A tryptophan in a loop of CMRF35-like molecule 8, from Laurasiatheria, was the most distinctive residue of the site addressed by this nanobody design. The structures were modelled, and every effect on binding is a computed estimate that has not been tested experimentally.

Target sequence: MTQQDRASWLPSALALLLLWAPGSWSLSGPRTVTGTVGGSLSVQCQYEEEFTGHVKYWYSDLHKKIVETTKSKREVRRGRVSIRDDPANLTFTVTLDSLTEEDDGTYMCGIDKWGPDPTFQVKVSVFP

Starting nanobody: QVQLQESGGGLVQAGGSLRLSCAASGRTDSILKMGWFRQAPGKEREFVAAVRMSGGSTYNADSVKGRFTISRDNAKNTVSLQMNSLKPEDTAVYYCAAFALNFERGSNKYYWGQGTQVTVSS

The predicted pose of the binder on its target:
């Protein structure tokens, strides 16, 4: 599947709908997760079937892009953070190891597509 | 939060070329994608091209594929649209757009420029 499969119909009517869509119900997950310094935590985000072939990502308000899948790799690690896409269950999971207080913050799991991305905000709290 | 400034529009003969530019300012660190939409008289605004600020993947509408090329300059948060082989049906107001994540309450946002006129004479 190419990035263009759906684009042939989107430049007219569907592009406007994508620009105007209120919030996204096509991606969900936990509103908050907690962990302790030195421990690990995981965040599972669930998506709709139409996104099985799309790039999934995990972004931070403070640190910007942290990790994303690629079109050829369903599992990617960057430092202490990994992301794994599981299309069979329509989920992707972000795991953060060796937590520090700097990991406390606001994050988003999201799905890259042209037009507005489906996203879901997750508050990560880290206790000493 | 984000302001977009377009430049480069104008009048050109069919078969000619133009290059549009758009500079983003303000809270640019939340911008995921930038791109171009256009609106011809009496028609709805339509997607033209976009580029992802991380990684550089591009998206083009079928109507401009092979003729228009979007590119970015990460150092200046600027995107450009090279428009070649222009046709009269490309005549429109071209709007720069930026898609940004919103970590506060509310929905993620598109920001829009004021638009720049492109006119292609036959």
């Amino acid at each position: 599947m190419t990035q263009q499969d759906r684009a042939s119909w989107l430049p007219s009517a569907l592009a406007l709908l994508l620009l105007w869509a209120p919030g996204s119900w096509s991606l969900s997950g936990p509103r908050t997760v907690t962990g302790t310094v030195g421990g690990s935590l995981s965040v599972q985000c669930q998506y709709e079937e139409e996104f099985t072939g799309h790039v999934k990502y995990w972004y931070s308000d403070l640190h910007k892009k942290i990790v994303e899948t690629t079109k050829s790799k369903r599992e990617v690690r960057r430092g202490r953070v990994s992301i794994r896409d599981d299309p069979a269950n329509l989920t992707f999971t972000v795991t953060l190891d060796s937590l520090t207080e700097e990991d406390d913050g606001t994050y988003m799991c999201g799905i890259d597509k042209w037009g507005p991305d489906p996203t879901f905000q997750v508050k990560v709290s880290v206790f000493p | 939060q984000v302001q977009l400034q377009e430049s480069g529009g104008g009048l050109v003969q069919a078969g000619g070329s133009l290059r549009l530019s758009c500079a983003a300012s303000g809270r640019t660190d939340s911008i995921l994608k930038m791109g171009w939409f256009r609106q011809a008289p009496g028609k709805e605004r339509e997607f033209v091209a976009a580029v992802r600020m991380s990684g550089g993947s591009t998206y083009n509408a079928d109507s401009v594929k092979g003729r228009f090329t979007i590119s970015r300059d990460n150092a200046k948060n600027t995107v450009s649209l090279q428009m070649n082989s222009l046709k009269p049906e490309d005549t429109a107001v071209y709007y720069c757009a930026a898609f940004a994540l919103n970590f506060e309450r509310g929905s993620n946002k598109y920001y829009w420029g004021q638009g720049t006129q492109v006119t292609v004479s036959s």

Numbering is sequential along each chain, not by an antibody scheme. The tryptophan, target Trp114, lay in a loop running from Asp112 to Asp117, and the site also took in strands carrying Tyr57, Tyr59 and Met108. Each step was made on the parent sequence, the best design up to that point, and compared with it.

## Step 1: R52K, Y59M, S107R

With R52K and Y59M in CDR2 and S107R in CDR3, the modelled interface improved. Binder Arg52 had formed salt bridges with target Glu68 and Asp112; Lys52 kept the Asp112 bridge and also lay against Trp114. Binder Met59 retained the tyrosine's packing on Trp114 without its hydrogen bond to Asp112. Position 107 made no lasting contact either way.

The pose shifted, so that binder Ser54 gained a hydrogen bond to target Glu68 and framework Phe47 left Trp114. Flexible aliphatic chains may have fitted well around the indole ring, though the replacements were not separated here. All three were carried forward.

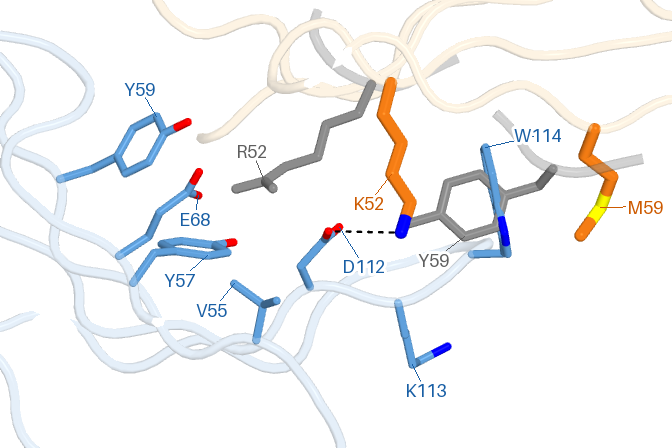
R52K and Y59M near target Glu68, Asp112 and Trp114, with old side chains gray, new ones orange and target residues blue. Only one of the repeated predictions is pictured each time, with dashes for its possible hydrogen bonds; the text goes by what most predictions agree on, which may be fewer bonds.

## Step 2: V51I, L101T, F103L

Combining V51I in CDR2 with L101T and F103L in CDR3 ranked far worse, and no reliable pose emerged. In the parent, binder Val51 only grazed target Trp114, while Leu101 rested on Tyr59 and Met108. Binder Phe103 covered a broad patch, target Tyr59 to Asp61 and Thr106 to Met108. Shrinking both CDR3 side chains plausibly removed too much hydrophobic surface.

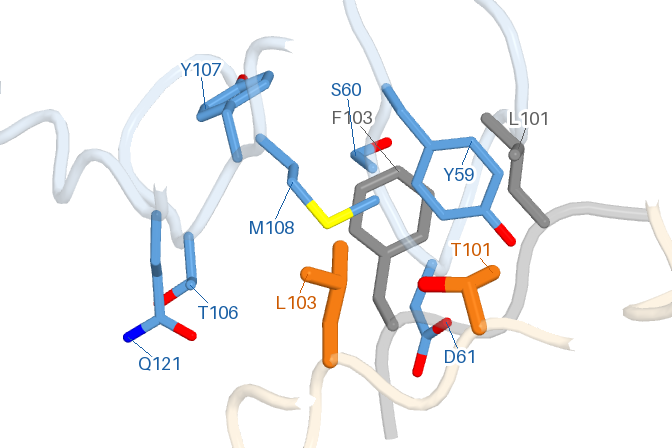
F103L and L101T near target Tyr59, Asp61, Tyr107 and Met108.

## Step 3: K52R, M59Y, F99E

The predicted effect of the reversions K52R and M59Y, together with F99E in CDR3, was negative. Binder Arg52 regained its salt bridge to target Glu68, and binder Tyr59 its hydrogen bond to Asp112. Binder Phe99 had lain against target Pro116 and Asp117; Glu99 kept Pro116 and hydrogen-bonded to the Asp117 backbone, but brought two negative charges close together.

The pose moved and binder Phe47 returned to Trp114. However, binder Asp29, Leu101 and Asn108 lost their respective contacts with target Lys64, Met108 and Thr119, which may have outweighed the gains.

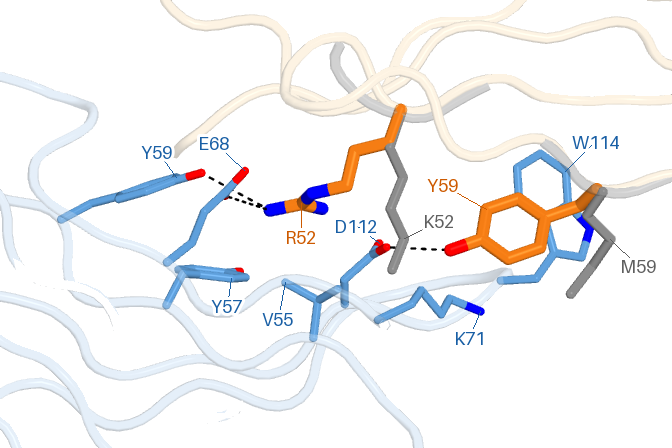
K52R and M59Y near target Glu68, Asp112 and Trp114, with the old binder laid onto the new pose.

## Step 4: F99E

F99E alone made the modelled interface deteriorate sharply, leaving no dependable pose. It removed the binder's aromatic ring from target Pro116 and Asp117 and added a carboxylate near the aspartate. Lost packing and repulsion were possible causes, but Glu99 had allowed a pose in step 3, so its cost seemed to depend on the surrounding sequence.

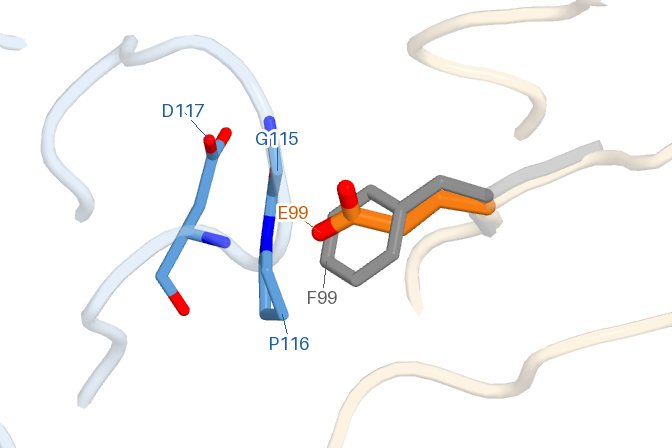
F99E beside target Gly115, Pro116 and Asp117, with the variant laid onto the earlier design's pose.

## Step 5: D29T, S57Y, F103L

A variant carrying D29T in CDR1, S57Y in CDR2 and F103L ranked far worse and could not be placed with confidence. Binder Asp29 had rested against target Lys64, and Ser57 had only brushed Trp114. Lost charge complementarity, added bulk near the tryptophan and a smaller side chain at binder position 103 could each have contributed.

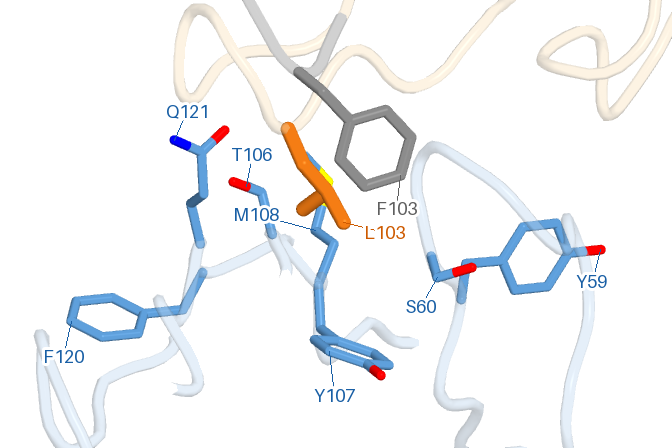
F103L near target Tyr59, Tyr107 and Met108, with the variant laid onto the earlier design's pose.

## Step 6: V51Y, F103R, N108V

For V51Y, F103R and N108V, the predicted effect was strongly negative, with no trustworthy pose. The binder gained a large ring where Val51 had hardly met target Trp114, and a charge where Phe103 had covered Tyr59 and Met108. Valine also could not reproduce the side-chain hydrogen bonding of binder Asn108, which had engaged target Thr119. The individual costs remained unresolved.

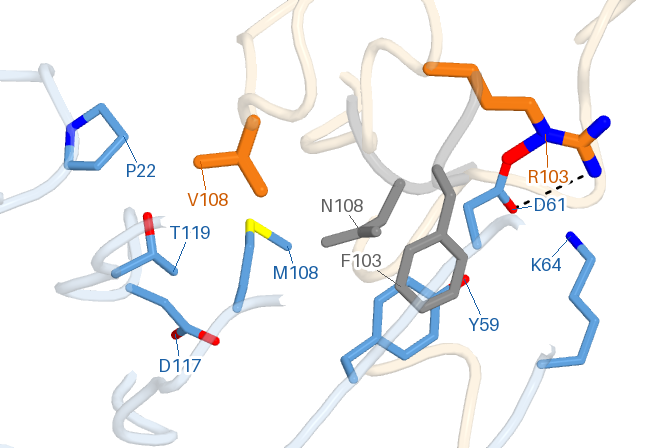
F103R and N108V near target Tyr59, Asp61, Met108 and Thr119.

## Step 7: A50P

A50P in CDR2 ranked worse. Binder Pro50 touched target Trp114 as alanine had, but its neighbours rearranged. Binder Lys33 gained a salt bridge to Asp112 and Phe47 met Trp114 and Gly115, while Lys52 left Trp114 and Ser54 lost its bond to Glu68. Proline's constrained backbone may have disturbed how CDR2 sat against the target.

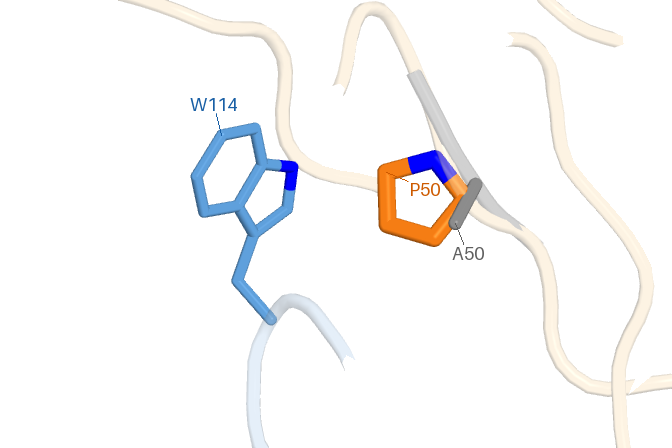
A50P beside target Trp114, with the old binder laid onto the new pose.

## Step 8: S54G

After S54G in CDR2, the modelled interface was essentially unchanged in rank. Binder Ser54 had hydrogen-bonded to target Lys65 and Glu68, whereas glycine barely reached Lys65. Those bonds apparently added little, as can happen when water competes for polar groups. The parent sequence kept its serine.

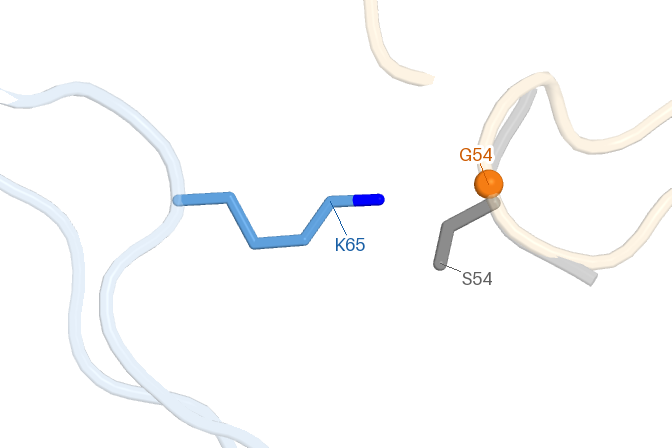
S54G beside target Lys65, with the old binder laid onto the new pose.

## Step 9: D29E, N102V, F103L

The modelled interface deteriorated greatly with D29E, N102V and F103L, and the pose became uncertain. Binder position 29, formerly against target Lys64, kept its charge, and Asn102 had only skimmed Met108 and Gln121. Losing the broadly packed ring of binder Phe103 was therefore the likeliest cause, although it was not tested alone.

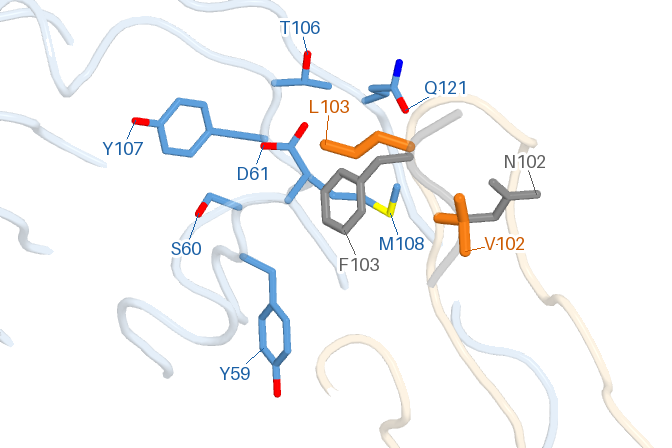
F103L and N102V near target Tyr59, Met108 and Gln121, with the variant laid onto the earlier design's pose.

## Step 10: M59Y

Reverting M59Y by itself had a negative predicted effect. Binder Met59 had packed against target Trp114; the tyrosine instead leaned on Asp112 and hydrogen-bonded to it. In the shifted pose, binder Lys33 and Lys52 gained salt bridges to Asp112 and Glu68 respectively, and Phe47 reached Trp114. Meanwhile Lys52 lost Trp114 and Ser54 lost Glu68. This comparison supported methionine, and suggested that extra salt bridges could not replace CDR2 packing around the tryptophan.

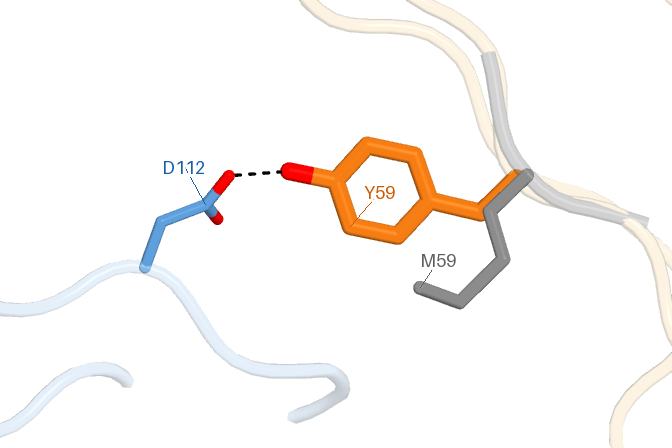
M59Y beside target Asp112, with the old binder laid onto the new pose.

## Step 11: S57L, F103N, Y110Q

S57L, F103N and Y110Q together ranked far worse, without a credible pose. Binder Ser57 had been marginal to target Trp114, but Phe103 had covered the patch around Met108, and Tyr110 had lain on Gly115 and Pro116. Exchanging both CDR3 rings for polar amides probably weakened packing in both places.

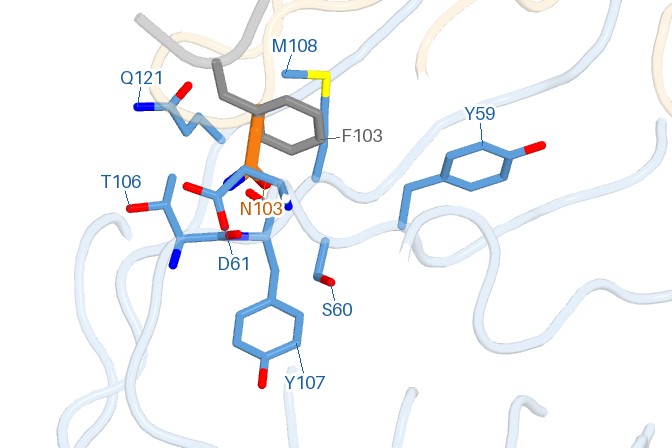
F103N near target Tyr59, Tyr107 and Met108, with the variant laid onto the earlier design's pose.

## Step 12: N102S

N102S in CDR3 improved the modelled interface. Binder Asn102 had grazed target Met108 and Gln121, and serine grazed only Met108. Nearby, binder Leu101 exchanged Met108 for Tyr57 and Phe103 reached Gln121, while Leu32 lost target Tyr59 and Ser54 lost its bond to Lys65. The benefit may have come indirectly, through CDR3 settling differently. This variant became the parent sequence.

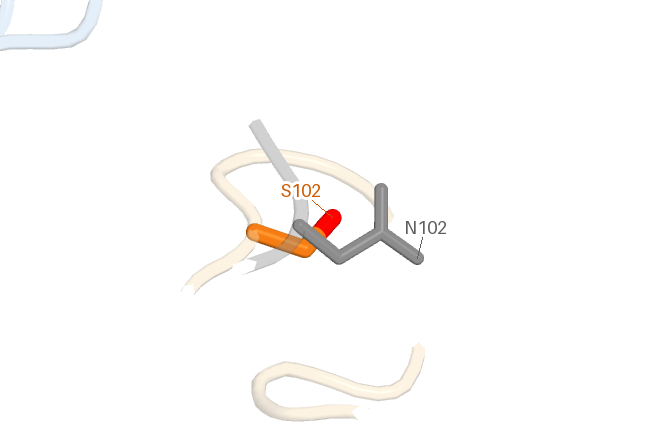
N102S with the old binder laid onto the new pose and no target residue close enough to be drawn.

## Step 13: F99E

On the new parent, F99E had a strongly negative predicted effect and again gave no reliable pose. Binder Phe99 had still been packed against target Pro116 and Asp117, and serine at binder position 102 evidently did not make an acid there tolerable.

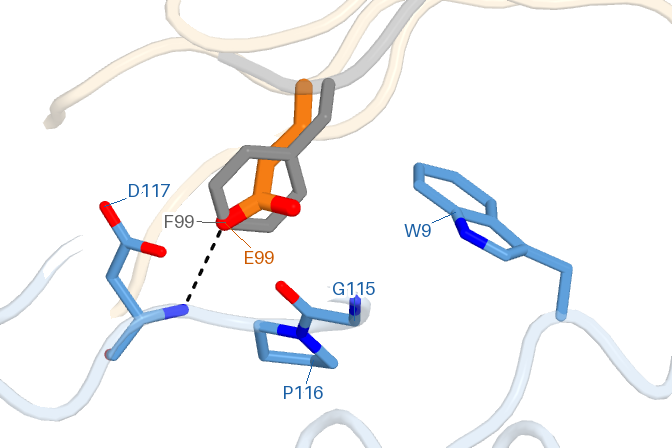
F99E near target Gly115, Pro116 and Asp117.

## Step 14: F99E, S102N, K109T

F99E combined with S102N and K109T, all in CDR3, ranked better. Binder Glu99 packed against target Pro116 and hydrogen-bonded to the Asp117 backbone, despite the nearby like charge. Asn102 only grazed Met108, and position 109 had no persistent contact before or after. Binder Leu32 gained target Tyr59 and Asp117, and Lys33 gained Trp114. The binder lost the Asp29 salt bridge to Lys64, along with the Leu101 contact to Tyr57 and the Phe103 contact to Gln121.

This sequence differed from the step 4 variant only by K109T, so that replacement made the difference when Glu99 was present. Direct contacts did not explain it; an effect on CDR3 conformation was one possibility. All three replacements were carried forward.

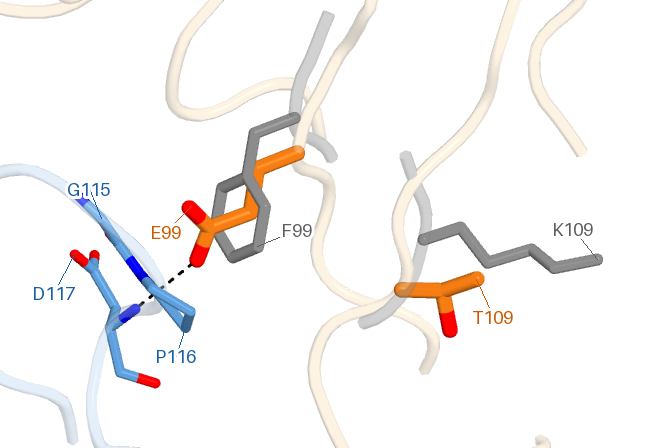
F99E and K109T, with target Gly115, Pro116 and Asp117.

## Step 15: M53L

With M53L in CDR2, the modelled interface deteriorated. Neither residue stayed in contact with the target, and binder Asp29 actually regained its salt bridge to target Lys64. The contacts offered no explanation for the decline.

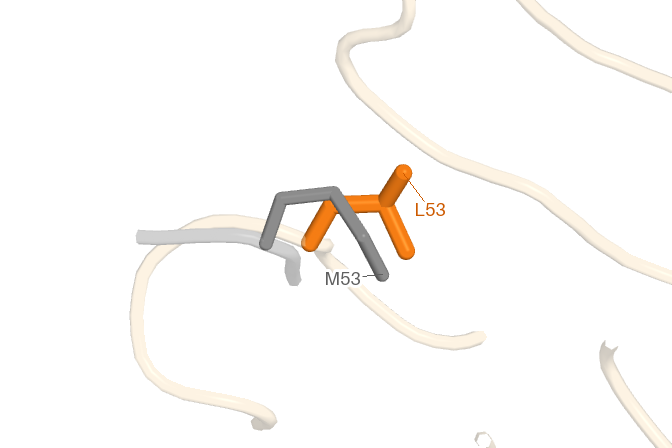
M53L, with no target residue close enough to be drawn.

## What the predictions favor

The step 14 design was the best overall. It carried R52K, Y59M, F99E, S107R and K109T, ranked far better than the start, and had a confidently predicted interface.

Final nanobody: QVQLQESGGGLVQAGGSLRLSCAASGRTDSILKMGWFRQAPGKEREFVAAVKMSGGSTMNADSVKGRFTISRDNAKNTVSLQMNSLKPEDTAVYYCAAEALNFERGRNTYYWGQGTQVTVSS

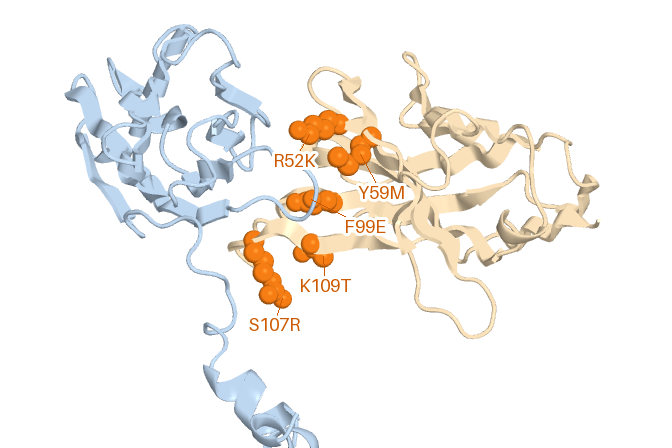
The final complex, with the target pale blue, the binder pale orange and side chains that differ from the start shown as orange spheres.

The predictions favored surrounding target Trp114 with a small residue at binder position 50 and flexible chains at Lys33, Lys52 and Met59, with the lysines also pairing with target Asp117 and Asp112 respectively. Proline at 50 and tyrosine at 59 were disfavored despite added polar contacts, while the Ser54 hydrogen bonds appeared dispensable.

Over target Tyr59 and Met108, the models favored keeping hydrophobic binder Leu32, Leu101 and Phe103. Every variant lacking Phe103 ranked far worse, although each also carried other replacements. Beside target Pro116, the best design kept binder Tyr110 and accepted Glu99, but that acid was best avoided unless Thr109 accompanied it. Binder positions with little or no target contact, including 53, 102 and 109, still affected the predicted binding and could not be treated as free to vary.